A single arginine on one of the target's helices was the landmark of this binding site, standing beside a hydrophobic pocket formed between helix and β-sheet. The target was a bacterial stress-responsive α/β-barrel domain protein of the Dabb family, and the binder was a 94-residue helical minibinder. All complexes described here were modeled, and every binding outcome is a prediction drawn from those models, not a measurement.

Target sequence: MIAHIVLFTLKESTPEGIEKAKQLLLSMDGKVEMLRQLEVGVDVIRSPRSADIALYTRFDSLEDLQAYQVHPYHADTVAAYMRSVCSSVVAADYHC

Starting binder: GPRPLRYSKEEMRRLARQMMREVREELRNYPREFRKFRREFRKFFRRELRKGNLGKNSNEVMKVFDKLFKRLRKKFSKEILKKAKIVFYRFFGF

The predicted pose of the binder on its target:
């Protein structure tokens, strides 16, 4: 099992922008078949060291994580949008 | 090593060489397609590096490579591009 965690900071961290990004990330549910778990959280502290959005995902293997990353819906819709609106994206991946 | 906040030109050249070695492995059954991909990548990479478009964080670097993949849709099958993308996402994607 692989956990894939991504922290996003938007260029403009407005409530509307955060909500749109959250809903787009959640839209992968049911469309990306190798996703075993999907959680999207919005930061509640909002300090200078805070990200805006946390994505938590699970996969059966590193192969499934790679397939997720290049899946057309993820790559061409979700990831493309997030790259356009984010000033920072960082990730961590671990066995669980 | 630690992930830099900004990539230098020298770091980007090193990563580009490493990436092309990994793309060669992903396309080991398609050597003509690999050579064609590498040629297109090298032209694009040299131009973007000269422009200073590759000296930022990973998110911005991947945006530049998204432009490459958009251009290459006309020259390569979806299958070949998907295999090459695995490498680019490993280095700069999420």
């Amino acid at each position: 099992m692989i956990a894939h965690i991504v922290l996003f900071t938007l260029k403009e961290s407005t409530p509307e922008g955060i909500e749109k990004a959250k809903q787009l990330l959640l839209s992968m549910d049911g469309k990306v078949e190798m996703l075993r778990q999907l959680e999207v959280g919005v930061d509640v502290i909002r300090s200078p060291r805070s990200a805006d959005i946390a994505l938590y995902t699970r996969f059966d293997s590193l192969e499934d994580l790679q397939a997720y990353q290049v899946h057309p819906y993820h790559a061409d819709t979700v990831a493309a949008y997030m790259r356009s609106v984010c000033s920072s994206v960082v990730a961590a991946d671990y066995h669980c | 090593g630690p992930r830099p906040l900004r990539y230098s030109k020298e770091e980007m050249r090193r990563l580009a060489r490493q990436m092309m070695r990994e793309v060669r492995e992903e396309l080991r059954n398609y050597p003509r397609e690999f050579r064609k991909f590498r040629r297109e990548f090298r032209k694009f990479f040299r131009r973007e590096l000269r422009k200073g478009n590759l000296g930022k964080n990973s998110n911005e670097v991947m945006k530049v490579f998204d432009k490459l993949f958009k251009r290459l849709r006309k020259k390569f099958s979806k299958e070949i591009l998907k295999k090459a993308k695995i490498v680019f996402y490993r280095f700069f994607g999420f």

The arginine was the target's Arg83. The binder's third helix ran past it, the fourth lay against the target's Gln66, Gln69 and Val70, and the terminal Phe94 sat in the pocket. Each round altered the running best and was compared with it. All substitutions were in the binder.

## Round 1: positions 59 and 66

Asn59→Ser/Asp66→Glu changed two residues of the third helix. Asn59 had hydrogen-bonded to the target backbone at Arg83 and Cys86 and rested against Arg83 and Val89, while Asp66 had formed a salt bridge with Arg83. Predicted affinity was far lower, and no reliable binding arrangement emerged. Serine may have been too short to reach the backbone, or glutamate too long for the bridge: conservative substitutions still move polar groups.

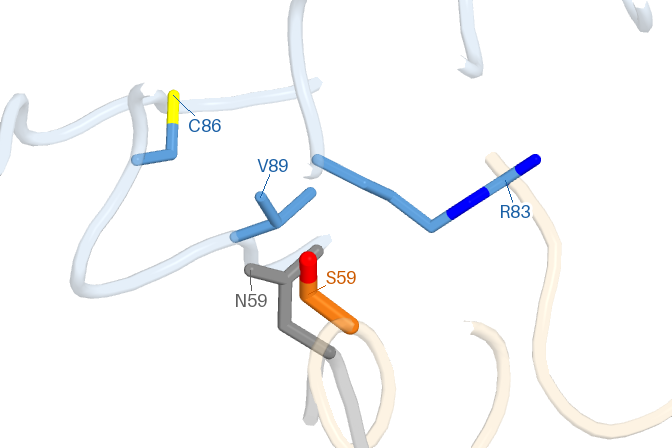
Asn59→Ser near the target's Arg83, Cys86 and Val89, with the old side chain gray, the new one orange and target residues blue. Each close-up shows one of several predicted models, with close polar atoms joined by dashes; a bond that most other predictions lack is treated as absent in the text.

## Round 2: positions 59 and 62

Asn59→Trp/Met62→Glu replaced the same backbone-binding asparagine and a methionine that lay against the target's Arg83. The variant underperformed badly in silico and could not be placed with confidence. Tryptophan cannot reproduce an amide's hydrogen bonding, and glutamate offers less nonpolar surface than methionine, so either could have been responsible.

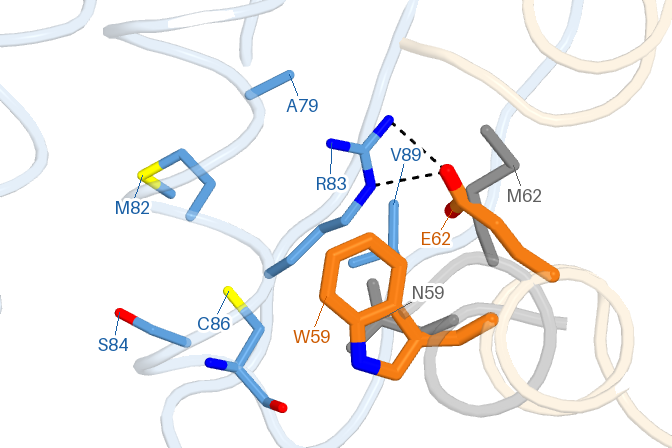
Asn59→Trp/Met62→Glu beside the target's Met82, Arg83, Cys86 and Val89.

## Round 3: positions 89 and 94

Next came Tyr89→Gln/Phe94→Tyr. Tyr89, on the fourth helix, had touched the target's Gln69 and Ala75 and hydrogen-bonded to Arg83. Phe94 had nestled among Val6, Phe8, Ala79, Met82, Arg83 and Val89, with its backbone bonded to His74. Predicted affinity decreased sharply, leaving the complex uncertain. Plausible costs were the loss of the ring at 89 and the burial of a hydroxyl in a greasy pocket.

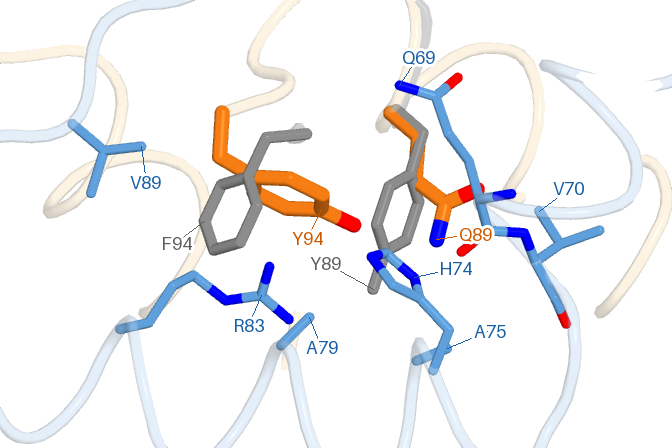
Tyr89→Gln/Phe94→Tyr overlaid on the earlier design's pose, near the target's Gln69, His74, Ala75 and Arg83.

## Round 4: positions 42 and 63

In Arg42→Glu/Lys63→Gln, the arginine belonged to the second helix and had no lasting contact with the target. Lys63, on the third, had leaned on the target's Arg83, close to the likewise positive Lys11. Predicted affinity was higher, and this design became the running best. Gln63 kept the Arg83 contact, while Glu42 remained out of contact. Relief of repulsion from Lys11 was a likely reason, although both substitutions made the binder less positive and neither was tested alone.

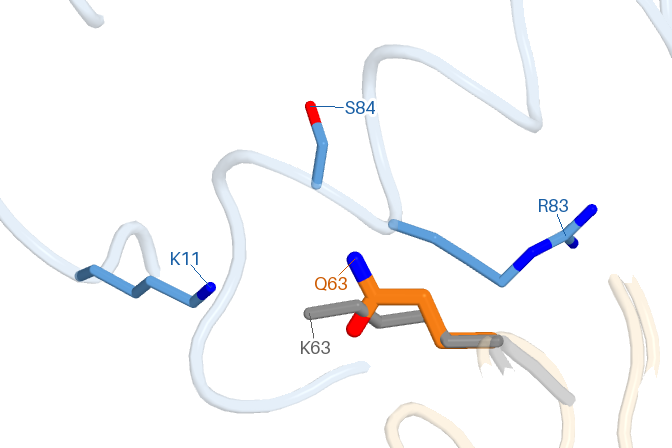
Lys63→Gln with the target's Lys11, Arg83 and Ser84.

## Round 5: positions 85 and 94

Lys85→Met/Phe94→Ile exchanged a fourth-helix lysine, salt-bridged to the target's Asp76, along with the phenylalanine in the pocket. The result was a steep drop in predicted affinity, with no dependable model of the complex. Methionine could not pair with a charge, and isoleucine probably filled less of the pocket.

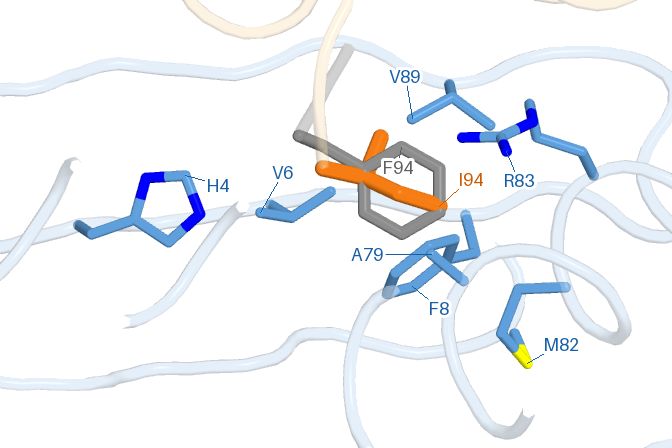
Phe94→Ile among the target's Val6, Phe8, Ala79, Met82 and Val89.

## Round 6: positions 63, 89 and 94

Gln63→Trp/Tyr89→Leu/Phe94→Val involved three residues that had all contacted the target's Arg83, with Phe94 also occupying the pocket. In silico, this variant greatly underperformed the running best, and its placement was unresolved. Leucine and valine were hydrophobic but smaller than the rings they replaced, which may have left gaps. The effect of Trp63 could not be separated.

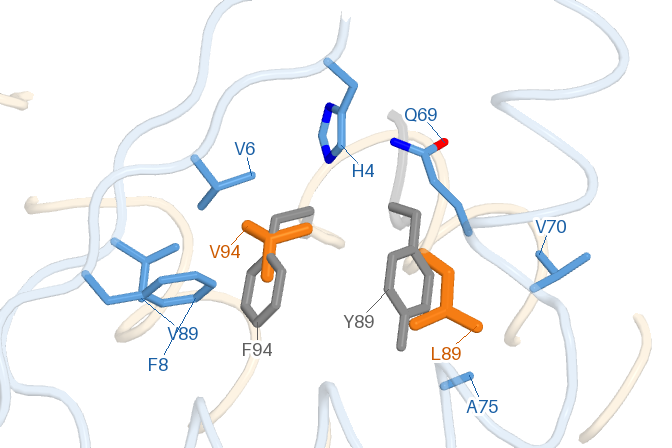
Tyr89→Leu/Phe94→Val near the target's Val6, Phe8, Gln69 and Ala75.

## Round 7: positions 57, 82 and 90

Asn57→His/Lys82→Tyr/Arg90→Leu sampled the edges of the interface. Asn57, in a loop, had hydrogen-bonded to the backbone of the target's Ser87. On the fourth helix, Lys82 had lain against Val70 and Arg90 had grazed Gln66. Predicted affinity fell a long way, and no convincing complex formed. Loss of the backbone bond or crowding at Val70 might have contributed, but the contacts did not single out a cause.

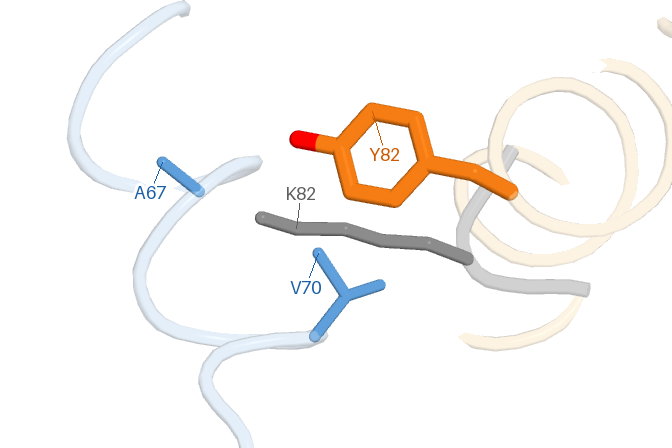
Lys82→Tyr beside the target's Ala67 and Val70.

## Round 8: positions 73, 89 and 94

Arg73→Trp/Tyr89→Trp/Phe94→Leu altered a third-helix arginine that by now only brushed the target's Asp76, the tyrosine bonded to Arg83, and the pocket residue. Much lower predicted affinity followed, with the binder's position in doubt. The bulkier ring at 89 lacked tyrosine's hydroxyl, and leucine may have underfilled the pocket.

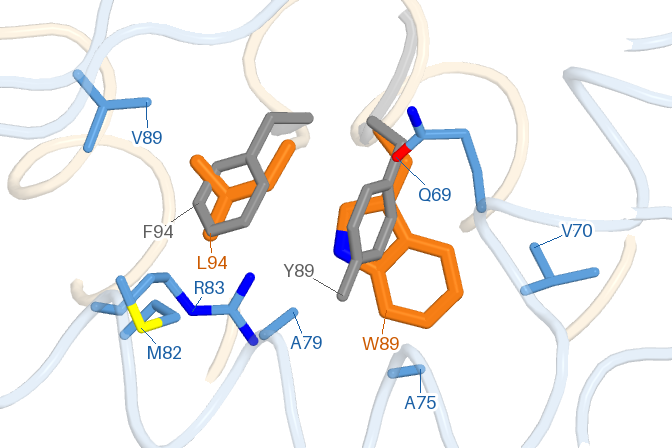
Tyr89→Trp/Phe94→Leu near the target's Gln69, Ala75, Met82 and Arg83.

## Round 9: positions 85 and 89

Lys85→Phe/Tyr89→Ile put hydrophobic side chains in place of the partners of the target's Asp76 and Arg83. Predicted affinity decreased, though the complex could still be modeled. Phe85 made no persistent contact, and Ile89 touched Gln69 and Val70 but not Ala75 or Arg83. Elsewhere, the binder's Gln63 gained a hydrogen bond to the Arg83 backbone, and its Ile86 lost Gln66. The new contacts apparently did not repay the missing salt bridge and tyrosine hydrogen bond.

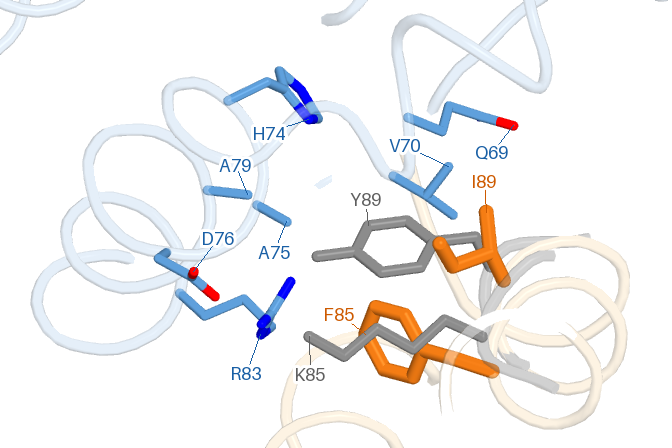
Lys85→Phe/Tyr89→Ile with the target's Gln69, Val70, Asp76 and Arg83.

## Round 10: positions 57, 73 and 94

Asn57→Lys/Arg73→Leu/Phe94→Asp changed the loop residue bonded to the target's Ser87, the arginine skimming Asp76, and the ring in the pocket. The design underperformed by a wide margin in silico and yielded no trustworthy complex. Aspartate was the leading suspect, since burying a charge among nonpolar side chains is costly.

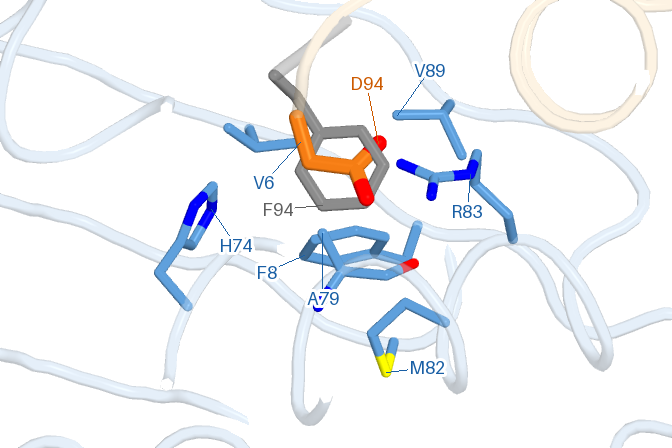
Phe94→Asp among the target's Val6, Phe8, Met82 and Val89.

## Round 11: positions 89 and 90

Tyr89→His/Arg90→Glu affected neighbors on the fourth helix. The tyrosine had spanned the target's Gln69, Ala75 and Arg83, whereas the arginine had only glanced off Gln66. Predicted affinity was much lower, and the binding mode was unclear. Histidine was perhaps too short to reach Arg83, though the charge reversal at 90 could also have mattered.

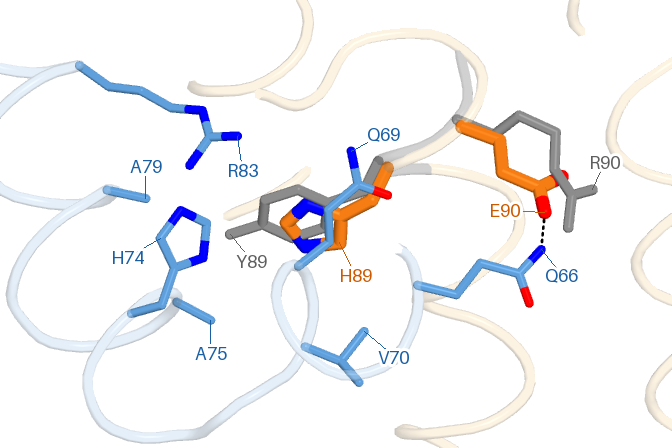
Tyr89→His/Arg90→Glu near the target's Gln66, Gln69, Ala75 and Arg83.

## Round 12: positions 59, 82 and 89

Asn59→Glu/Lys82→Arg/Tyr89→Phe modified the asparagine bonded to the target backbone at Arg83 and Cys86, the lysine on Val70, and the tyrosine bonded to Arg83. This variant underperformed in silico. Glu59 touched the target's Val89 and bonded to its backbone instead, and the binder's Asn57 let go of Ser87. Arg82 stayed on Val70, joined by Lys85. Phe89 contacted Gln69, Val70 and Ala75 but had no hydroxyl for Arg83. The disrupted hydrogen bonds probably explained the decline.

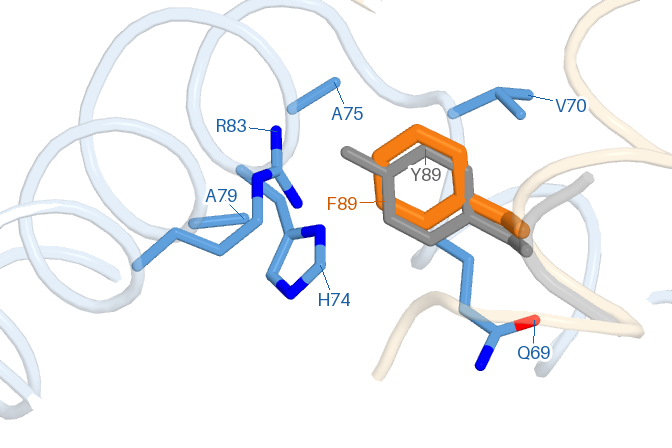
Tyr89→Phe with the target's Gln69, Val70, Ala75 and Arg83.

## Round 13: position 94

Phe94→Trp was made alone, at the residue enclosed by the target's Val6, Phe8, Ala79, Met82, Arg83 and Val89. Predicted affinity increased, and the substitution was carried forward. Tryptophan gave up Arg83 but retained the rest of that lining, lay against His74, and reached Leu25 and Leu55. Among the other binder residues, Lys85 settled against Val70, Arg90 hydrogen-bonded to Gln66, and Gln63 eased away from Arg83. The gain belonged to this one substitution, most likely because the larger ring filled space that phenylalanine had left empty.

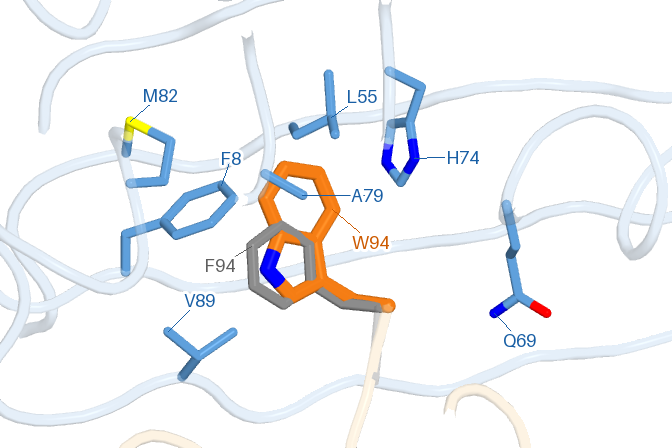
Phe94→Trp among the target's Phe8, Leu55, His74, Met82 and Val89.

## Round 14: positions 26, 82 and 85

Glu26→Arg/Lys82→Arg/Lys85→Arg introduced three arginines. Glu26, on the first helix, had made no regular target contact. Both lysines had rested on the target's Val70, and Lys85 had also paired with Asp76. The variant outperformed the running best in silico and took its place. Arg82 and Arg85 preserved those contacts, although Arg85 came near the positive Arg83. Arg26 lightly touched Gln66, and the binder's Arg90 lost its bond to that residue. Arginine's broad charged end may have suited Val70 and Asp76, but the contacts did not clearly explain the gain, and Lys82→Arg had also been part of round 12.

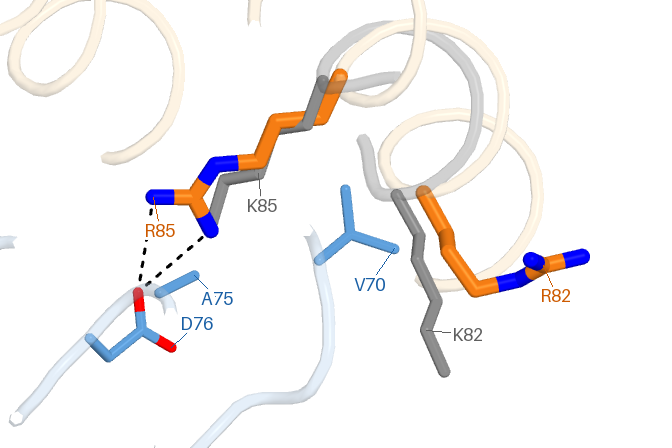
Lys82→Arg/Lys85→Arg beside the target's Val70, Ala75 and Asp76.

## Round 15: positions 63, 85 and 94

For Gln63→Tyr/Arg85→Asn/Trp94→Thr, the starting contacts were faint ones from Gln63 to the target's Arg83 and Ser84, and those of Arg85 with Val70 and Asp76. Trp94 had filled the pocket, its backbone now hydrogen-bonded to His4 and Gln69. Predicted affinity plunged, and the model gave no credible placement. Threonine presumably left the pocket largely vacant, and asparagine could not maintain a salt bridge.

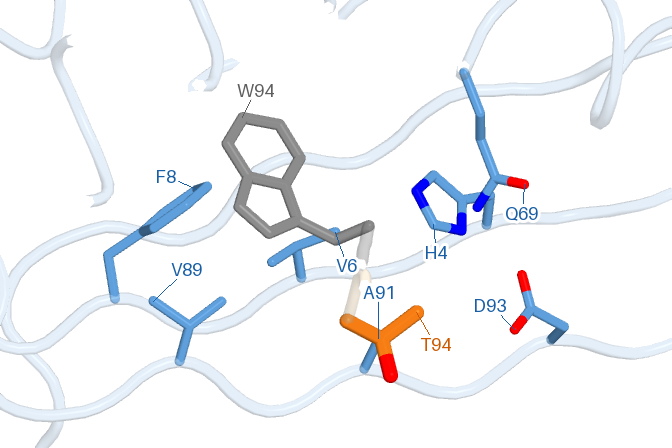
Trp94→Thr overlaid on the earlier design's pose, near the target's His4, Val6, Phe8 and Gln69.

## Round 16: positions 66 and 82

Asp66→Ile/Arg82→Ala replaced the aspartate paired with the target's Arg83 and the arginine lying on Val70. Predicted affinity was again far lower, without a well-defined complex. Isoleucine offered Arg83 no countercharge and alanine probably fell short of Val70, and the two effects could not be told apart.

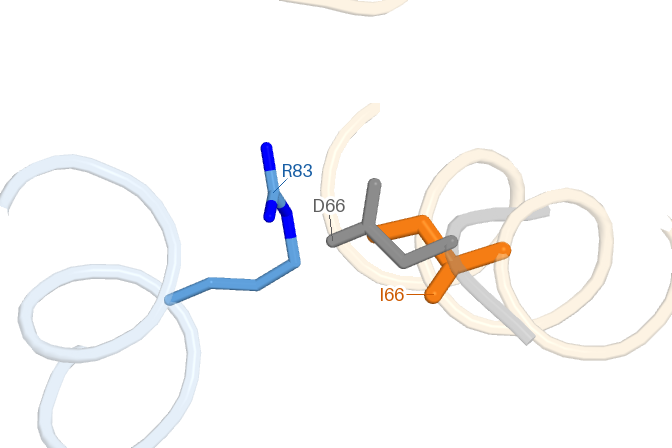
Asp66→Ile beside the target's Arg83.

## What the predictions favored

The best design overall came from round 14 and carried Glu26→Arg/Arg42→Glu/Lys63→Gln/Lys82→Arg/Lys85→Arg/Phe94→Trp. Its predicted affinity was far higher than that of the starting binder, and its interface was modeled with confidence.

Final binder: GPRPLRYSKEEMRRLARQMMREVRERLRNYPREFRKFRREFEKFFRRELRKGNLGKNSNEVMQVFDKLFKRLRKKFSKEILRKARIVFYRFFGW

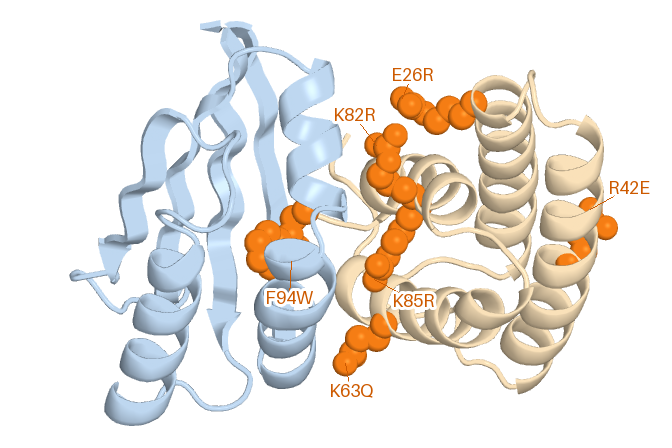
The whole final complex, with the target pale blue, the binder pale orange and side chains that differ from the start shown as orange spheres.

The predictions most clearly favored a large aromatic residue at binder position 94, with tryptophan reaching the target's Leu25 and Leu55. Around the target's Arg83, they favored Asp66 for the salt bridge, Met62 for packing and Tyr89 for both its ring and its hydroxyl. The short amides of Asn57 and Asn59 suited the target backbone at Arg83, Cys86 and Ser87. On the fourth helix, long basic side chains at 82 and 85 covered the target's Val70 together with Ile86, and the one at 85 also paired with Asp76.

The predictions argued against small, aliphatic or charged residues at 94, a hydroxyl in that pocket, a positive charge at 63 near the target's Lys11, and trading the hydrogen bonds and salt bridges for hydrophobic bulk. Apart from Phe94→Trp, these preferences were inferred from substitutions made in combination.